# Shaping a minibinder against a NifU-like protein

The target is a NifU N-terminal domain-containing protein of the NIF iron-sulfur cluster assembly system, from candidate phyla bacteria. Its sequence may represent just one domain.

Target: MNNTLYQEELLEHFKYPRNKKAIANPSFESNLDNPSCGDKVQIQGIITNNVITDLGFSGSGCVISQAAASMLTNHCIGKTVDEVMNLTKDDIFALVGIKLGPTRTKCALLSLQVLQEGLAQQRIKKNT

Starting binder, 70 residues: GNAGYELMKEMMKEEGAEERYIKALKIYEELAKKYPIDSDEFENLLEKAFKKLGYTQEQFDIVYIHLVNQ

Structure prediction before any mutation:
């Protein structure tokens, strides 16, 4: 696999982010801070019949956290909640395409944590 | 594609940017010989040295990601 394409893709998602937007009447909203790098990520989404039909992110932070949020939301639209809940660290590393130290790894994983927490909370709210 | 090239091109418009980048590349190569590129030691030392050269945090992130791709 040619890592050059993935690494250029990360800077593409920083300069030209996908889904950096607010969602009207979201099914869920979730946000977390990463004090290690000062990143803040919020993700909102719409879920219809266990399928994620739209996602939007906002926040502030380093290039890696913002690009990862763009990549992750772009990857997850059209997937089922269960498919997204099954995503792992290795799936994020494959999206990001470069090896990172432990501190910047937390930046890359922040959006996954935010998204999965939001989906888990939505599932609980739906059952009430 | 072209986003990494575009971002680097924008940075190169600053006065002294080419000389700064040559120094940054040399530092990157020297540190990569001593430390794994996926270690906090590498990343922290690189960040400190790049900021002494005058890069902002965002500029460091862009150049760092660009160089890791090379």
């Amino acid at each position: 696999m040619n890592n050059t394409l993935y690494q250029e893709e990360l800077l593409e998602h920083f300069k030209y982010p996908r889904n950096k937007k607010a969602i009207a009447n979201p099914s869920f909203e979730s946000n977390l801070d990463n004090p290690s790098c000062g990143d803040k990520v919020q993700i909102q989404g719409i879920i219809t019949n266990n399928v994620i039909t739209d996602l939007g992110f906002s926040g502030s932070g380093c290039v890696i956290s913002q690009a990862a949020a763009s990549m992750l939301t772009n990857h997850c639209i059209g997937k089922t909640v269960d498919e997204v809940m099954n995503l792992t660290k290795d799936d994020i590393f494959a999206l990001v395409g470069i090896k990172l130290g432990p501190t910047r790894t937390k930046c890359a994983l922040l959006s996954l944590q935010v998204l999965q927490e939001g989906l888990a909370q939505q599932r609980i709210k739906k059952n009430t | 594609g072209n986003a990494g090239y575009e971002l680097m091109k924008e940075m190169m418009k600053e006065e002294g940017a080419e000389e700064r980048y040559i120094k940054a590349l040399k530092i990157y190569e020297e540190l990569a010989k001593k430390y794994p590129i996926d270690s906090d030691e590498f990343e922290n030392l690189l960040e400190k040295a790049f900021k002494k050269l005058g890069y902002t945090q965002e500029q460091f992130d862009i150049v760092y990601i660009h160089l890791v791709n090379q």

The site spans the target's helix from Gln7 to Lys15, a patch around Val63, and a loop from Ile98 to Gly101 that leads into Pro102, Thr103 and Arg104. All structures and binding outcomes here are computed, not measured.

Each candidate is compared with its parent, the best design so far, and its substitutions carry forward only if it improves. Substituted residues are the binder's, and the residues they touch are the target's.

## Around the target's Phe14 and Leu100

Glu58, in binder helix 4, rests against Phe14. What happens to binding with glutamate 58 to lysine?

Prediction: it probably stays level. Lysine also rests on Phe14, suggesting that the side chain's carbon stretch matters more than its charge.

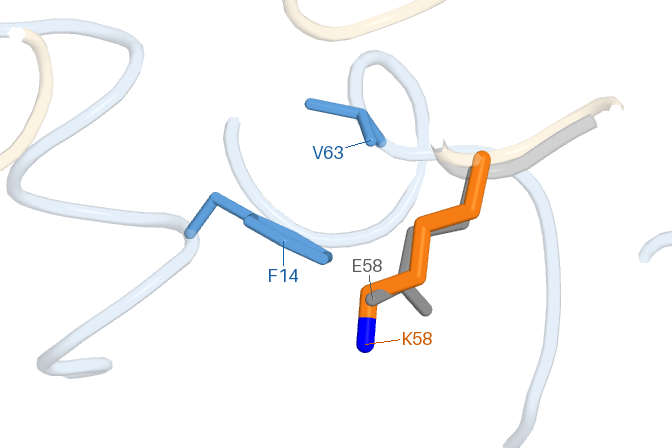
Glutamate 58 to lysine near Phe14 and Val63, with the old side chain gray, the new one orange and target residues blue. Each close-up shows one of several predicted models, with close polar atoms joined by dashes; the text follows the consensus of the predictions, so the two can differ.

Glu47 in helix 3 forms a salt bridge with Arg104, and Tyr64 in helix 4 lies against Leu100. How do glutamate 47 to valine and tyrosine 64 to phenylalanine affect binding?

Prediction: little change. Both new residues only graze their partners, but binder Asp61 gains a salt bridge to Arg104, perhaps compensating.

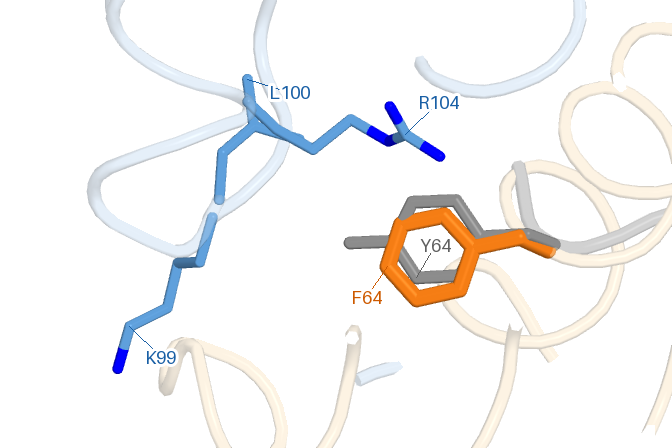
Tyrosine 64 to phenylalanine, with target Lys99, Leu100 and Arg104.

Gly1 brushes Glu8, while Ile62 in helix 4 contacts Phe14. Does binding fall with glycine 1 to alanine and isoleucine 62 to lysine?

Prediction: yes, it falls. Ala1 makes a backbone hydrogen bond to Glu8 and Lys62 touches Leu11 and Phe14, but binder helix 1 loses Glu12 and Tyr16. A charge beside hydrophobic residues may be costly, though neither substitution is tested alone.

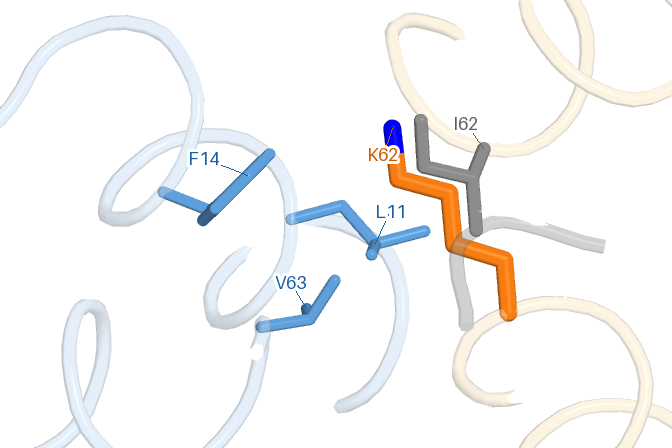
Isoleucine 62 to lysine, with target Leu11, Phe14 and Val63.

In helix 1, Gly4 skims Glu8 and Leu11, and Glu10 has no lasting contact. Are glycine 4 to methionine and glutamate 10 to lysine beneficial?

Prediction: yes, and both enter the parent. Met4 settles against Gln7 and Leu11, its backbone hydrogen-bonding to Glu8, while Lys10 stays off the interface. Methionine plausibly fills space that glycine leaves empty, but the gain belongs to the pair.

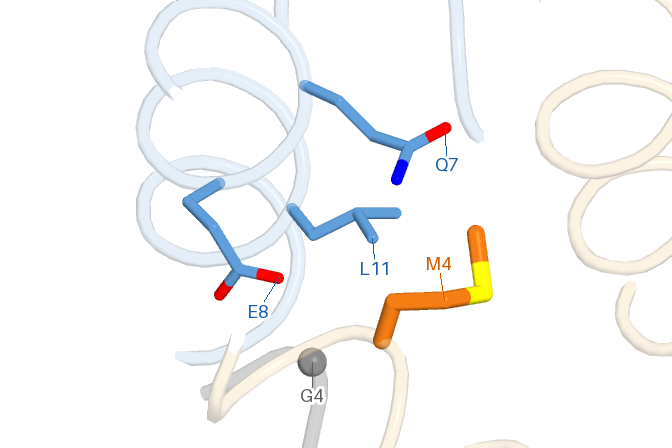
Glycine 4 to methionine, with target Gln7, Glu8 and Leu11.

## Along the target's Lys99 to Arg104

Tyr64 now hydrogen-bonds to the Gly101 backbone and leans on Arg104. What follows from tyrosine 64 to histidine?

Prediction: binding probably deteriorates sharply. His64 hardly reaches Arg104, and binder Glu43 cedes Thr103 to binder Asp40. Since phenylalanine was tolerated earlier, a large, mostly nonpolar ring may matter more than the hydroxyl.

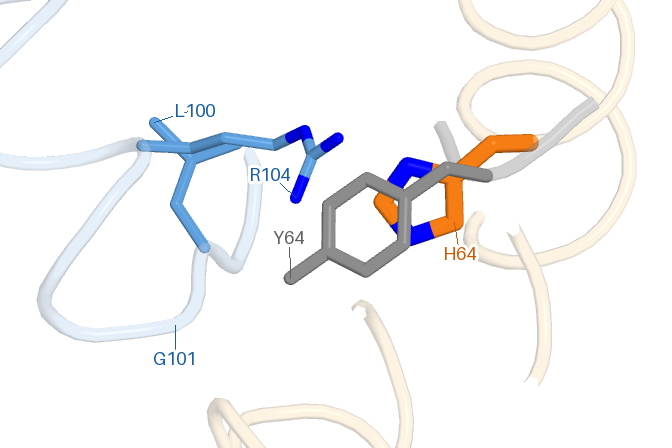
Tyrosine 64 to histidine, with target Leu100, Gly101 and Arg104.

Val68, late in helix 4, sits against Lys99. What does valine 68 to glutamate do?

Prediction: it impairs binding severely. Despite the opposite charges, Glu68 finds no steady partner, and binder Asn69 loses Lys99 too. Valine presumably suits the hydrocarbon part of that lysine.

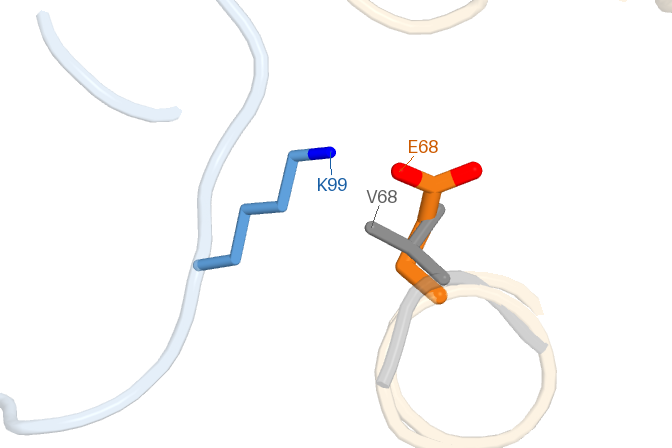
Valine 68 to glutamate, with target Lys99.

At the same Lys99 contact, does valine 68 to aspartate lower binding?

Prediction: yes, steeply, and no reliable bound arrangement emerges. Both acids fare badly, consistent with a need for nonpolar contact.

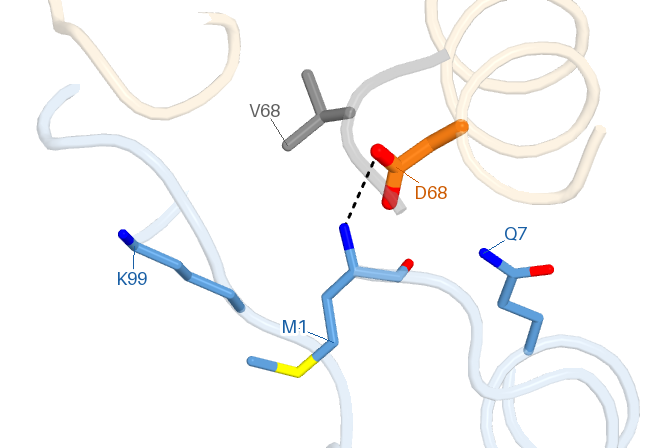
Valine 68 to aspartate, with target Met1, Gln7 and Lys99.

Met4 covers Gln7 and Leu11. Glu43, in helix 3, contacts Gly101, hydrogen-bonds to the Thr103 and Arg104 backbones, and pairs with Arg104's charge. Do methionine 4 to aspartate and glutamate 43 to histidine help?

Prediction: no, they are detrimental. Asp4 retains only Leu11. His43 retains only Arg104, with a hydrogen bond but no salt bridge. Either loss could be responsible.

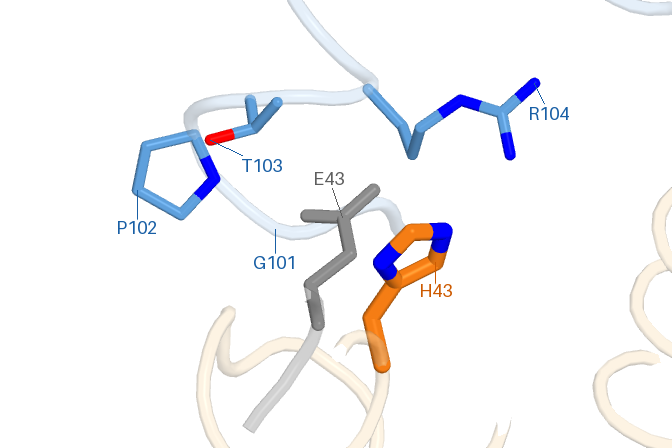
Glutamate 43 to histidine, with target Gly101, Pro102, Thr103 and Arg104.

## The target's first helix

Ala3 touches Leu11, and its backbone hydrogen-bonds to Glu8. What happens with alanine 3 to histidine?

Prediction: binding probably improves, and His3 joins the parent. It keeps the backbone bond, spreads across Glu8, Leu11, Glu12 and Lys15, and hydrogen-bonds to Glu12. A polar ring seems well matched to this partly charged, partly greasy surface.

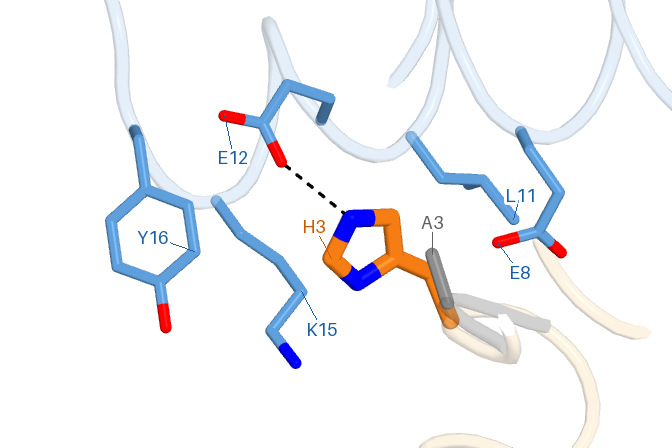
Alanine 3 to histidine, with target Glu8, Leu11, Glu12, Lys15 and Tyr16.

With His3 spanning that surface and Glu58 on Phe14, what is the effect of histidine 3 to serine plus glutamate 58 to lysine?

Prediction: much weaker binding. Ser3 holds only the backbone bond, while Lys58 still meets Phe14. Lys58 alone was neutral in an earlier parent, so losing the ring is the likelier cause.

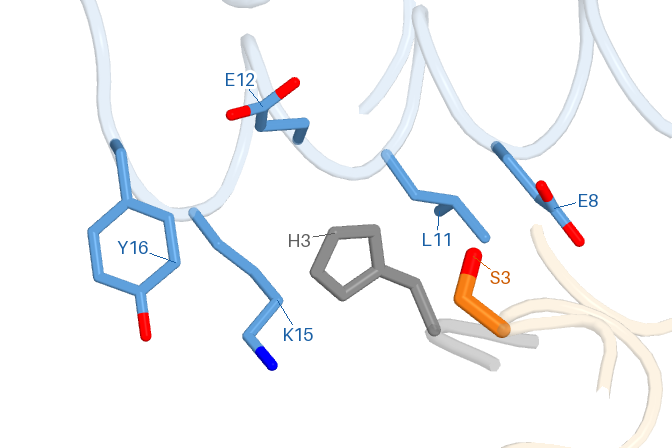
Histidine 3 to serine, with target Glu8, Leu11, Glu12, Lys15 and Tyr16.

## Binder helices 3 and 4 at the target's loop

Asp38, in a binder loop, grazes Pro102. Does aspartate 38 to leucine reduce binding?

Prediction: no, it stays level. Leucine reaches Lys99 and Leu100, but these added contacts bring no evident benefit.

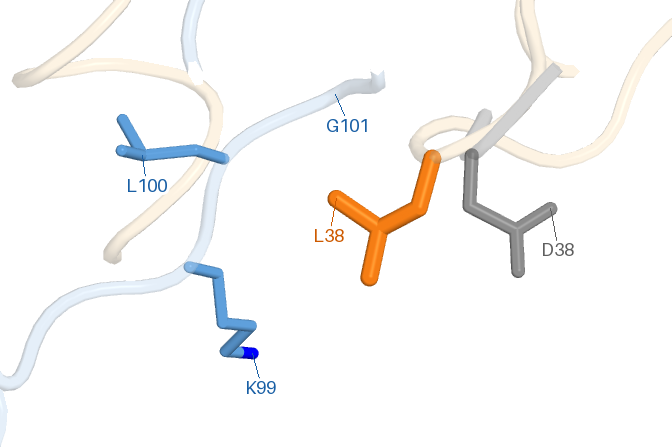
Aspartate 38 to leucine, with target Lys99, Leu100 and Gly101.

Tyr64 still bridges Gly101 and Arg104. Is tyrosine 64 to arginine an advantage?

Prediction: no, it is highly detrimental, leaving the binder's placement uncertain. Arginine removes the ring and probably puts positive charge near Arg104.

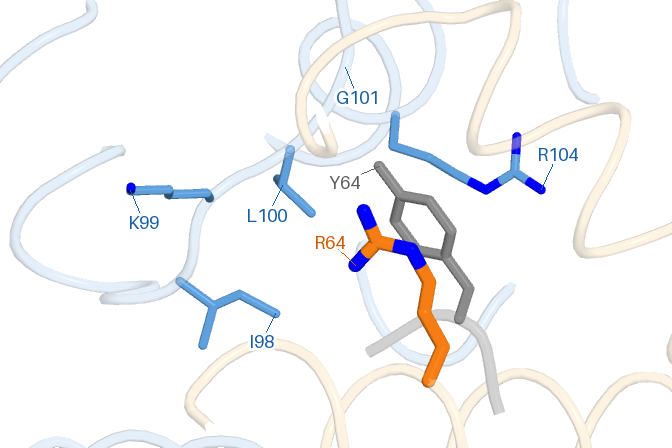
Tyrosine 64 to arginine, with target Ile98 through Gly101 and Arg104.

Glu43 grips Thr103 and Arg104, while Ile65 in helix 4 nestles against Gln7, Ile64 and Ile98. What comes of glutamate 43 to serine with isoleucine 65 to glutamine?

Prediction: binding probably drops a long way, with no dependable complex. Serine lacks glutamate's reach and charge, and glutamine is a polar substitute beside two isoleucines. Their effects cannot be separated.

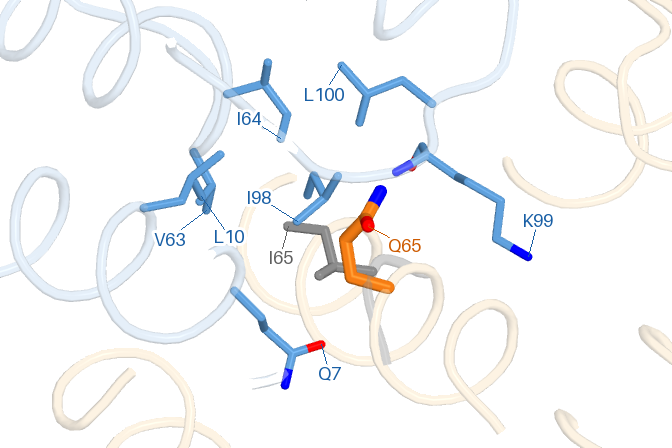
Isoleucine 65 to glutamine, laid onto the parent's pose, with target Gln7, Val63, Ile64 and Ile98 among those drawn.

Near Tyr64's contacts with Gly101 and Arg104, His66 lightly touches Gln7. How does binding respond to tyrosine 64 to glutamine and histidine 66 to threonine?

Prediction: it suffers greatly, and the model cannot place the binder confidently. Losing the ring fits earlier results at position 64, although Thr66 may contribute.

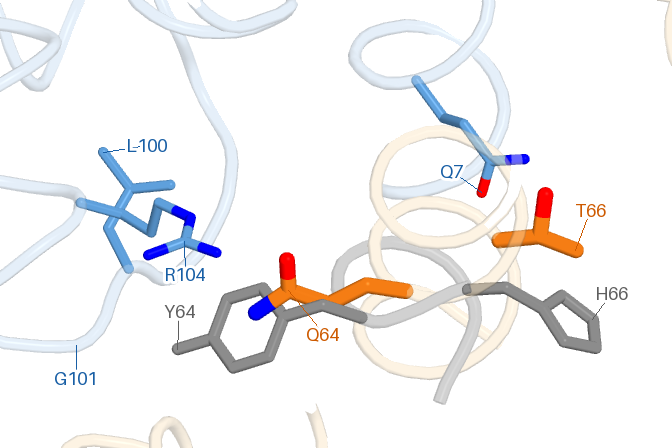
Tyrosine 64 to glutamine and histidine 66 to threonine, with target Gln7, Leu100, Gly101 and Arg104.

Glu43 and Glu47 both form salt bridges with Arg104. Does binding decline with glutamate 43 to threonine and glutamate 47 to glutamine?

Prediction: yes, heavily. Gln47 hydrogen-bonds to Arg104, but Thr43 scarcely touches it, and both bridges disappear. An earlier candidate tolerated losing Glu47, which points tentatively to position 43.

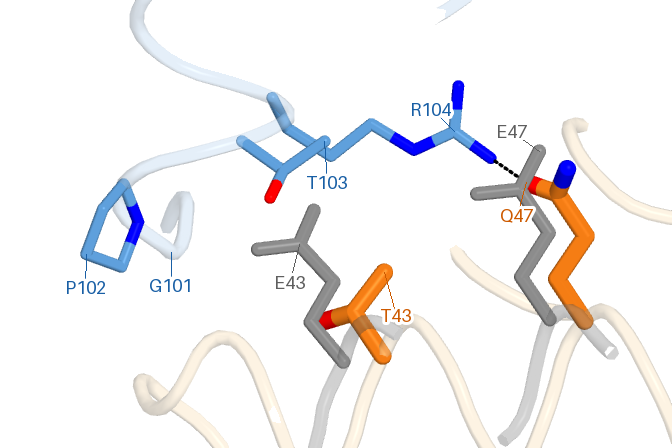
Glutamate 43 to threonine and glutamate 47 to glutamine, with target Gly101 through Arg104.

Asp40 in helix 3 rests on Pro102, and Phe60 in helix 4 brushes Arg104. Are aspartate 40 to glutamate and phenylalanine 60 to aspartate favorable?

Prediction: yes, and both carry forward. Glu40 only skims Pro102 and Thr103, while Asp60 forms a salt bridge with Arg104 as binder Glu47 loses its own. The new bridge may be better placed, though neither substitution is isolated.

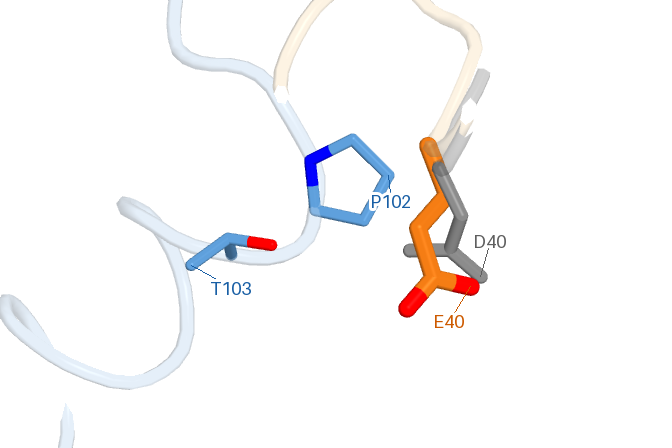
Aspartate 40 to glutamate, with target Pro102 and Thr103.

Asp61 hydrogen-bonds to the Val63 backbone and pairs with Arg104, which Tyr64 also touches. What happens with aspartate 61 to proline and tyrosine 64 to arginine?

Prediction: binding probably worsens drastically, with no trustworthy docking. Arg64 alone already did as much, so proline's share is unknown, although it often disrupts helices.

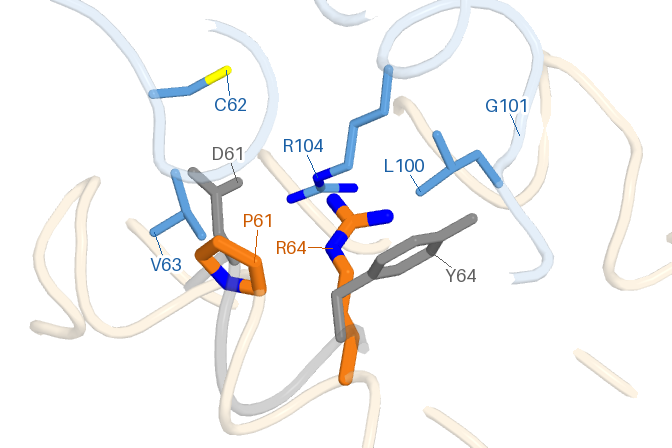
Aspartate 61 to proline and tyrosine 64 to arginine, laid onto the parent's pose, with target Cys62, Val63, Leu100, Gly101 and Arg104.

Glu40 skims Pro102 and Thr103, and Gln57 in helix 4 grazes Cys62 and Arg104. What do glutamate 40 to glutamine and glutamine 57 to glutamate do?

Prediction: essentially nothing. Gln40 meets Pro102 and hydrogen-bonds to Thr103, but binder Asn44 loses its bond there, possibly an even trade. Glu57 makes no stable contact.

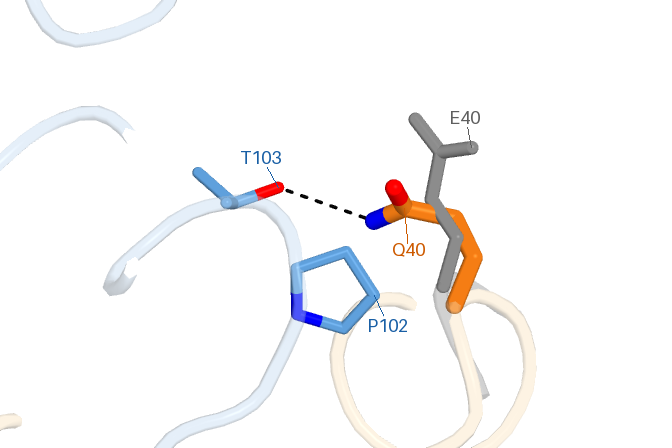
Glutamate 40 to glutamine, with target Pro102 and Thr103.

## The whole interface

The best design carries His3, Met4, Lys10, Glu40 and Asp60. It is predicted to bind far better than the start, with a confidently modelled interface.

Final binder: GNHMYELMKKMMKEEGAEERYIKALKIYEELAKKYPIDSEEFENLLEKAFKKLGYTQEQDDIVYIHLVNQ

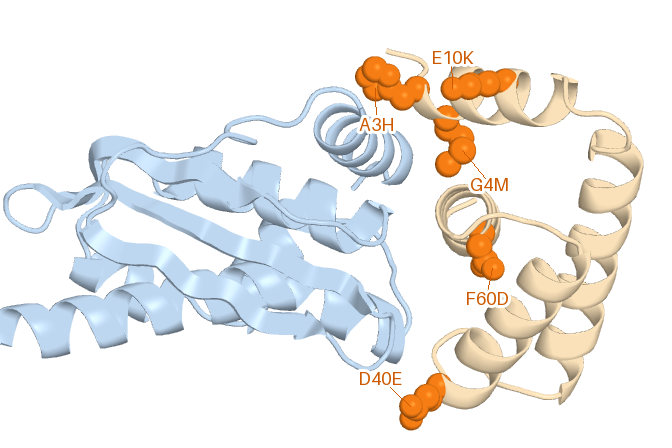
The final complex, with the target pale blue, the binder pale orange and side chains changed from the start as orange spheres.

Against the target's first helix, the predictions favor histidine at binder position 3 and, less certainly, methionine at 4. Around target Arg104, they favor acids at binder positions 43, 60 and 61, with Glu43 also bonding to the target's backbone. Binder helix 4 appears to need a large aromatic ring at 64 and hydrophobic side chains at 65 and 68, although the evidence for 65 comes from a paired substitution.

Binder positions 38, 40, 47 and 58 look more forgiving. The predictions argue against acids at 68, histidine or arginine at 64, and shrinking the side chains at 3 or 43.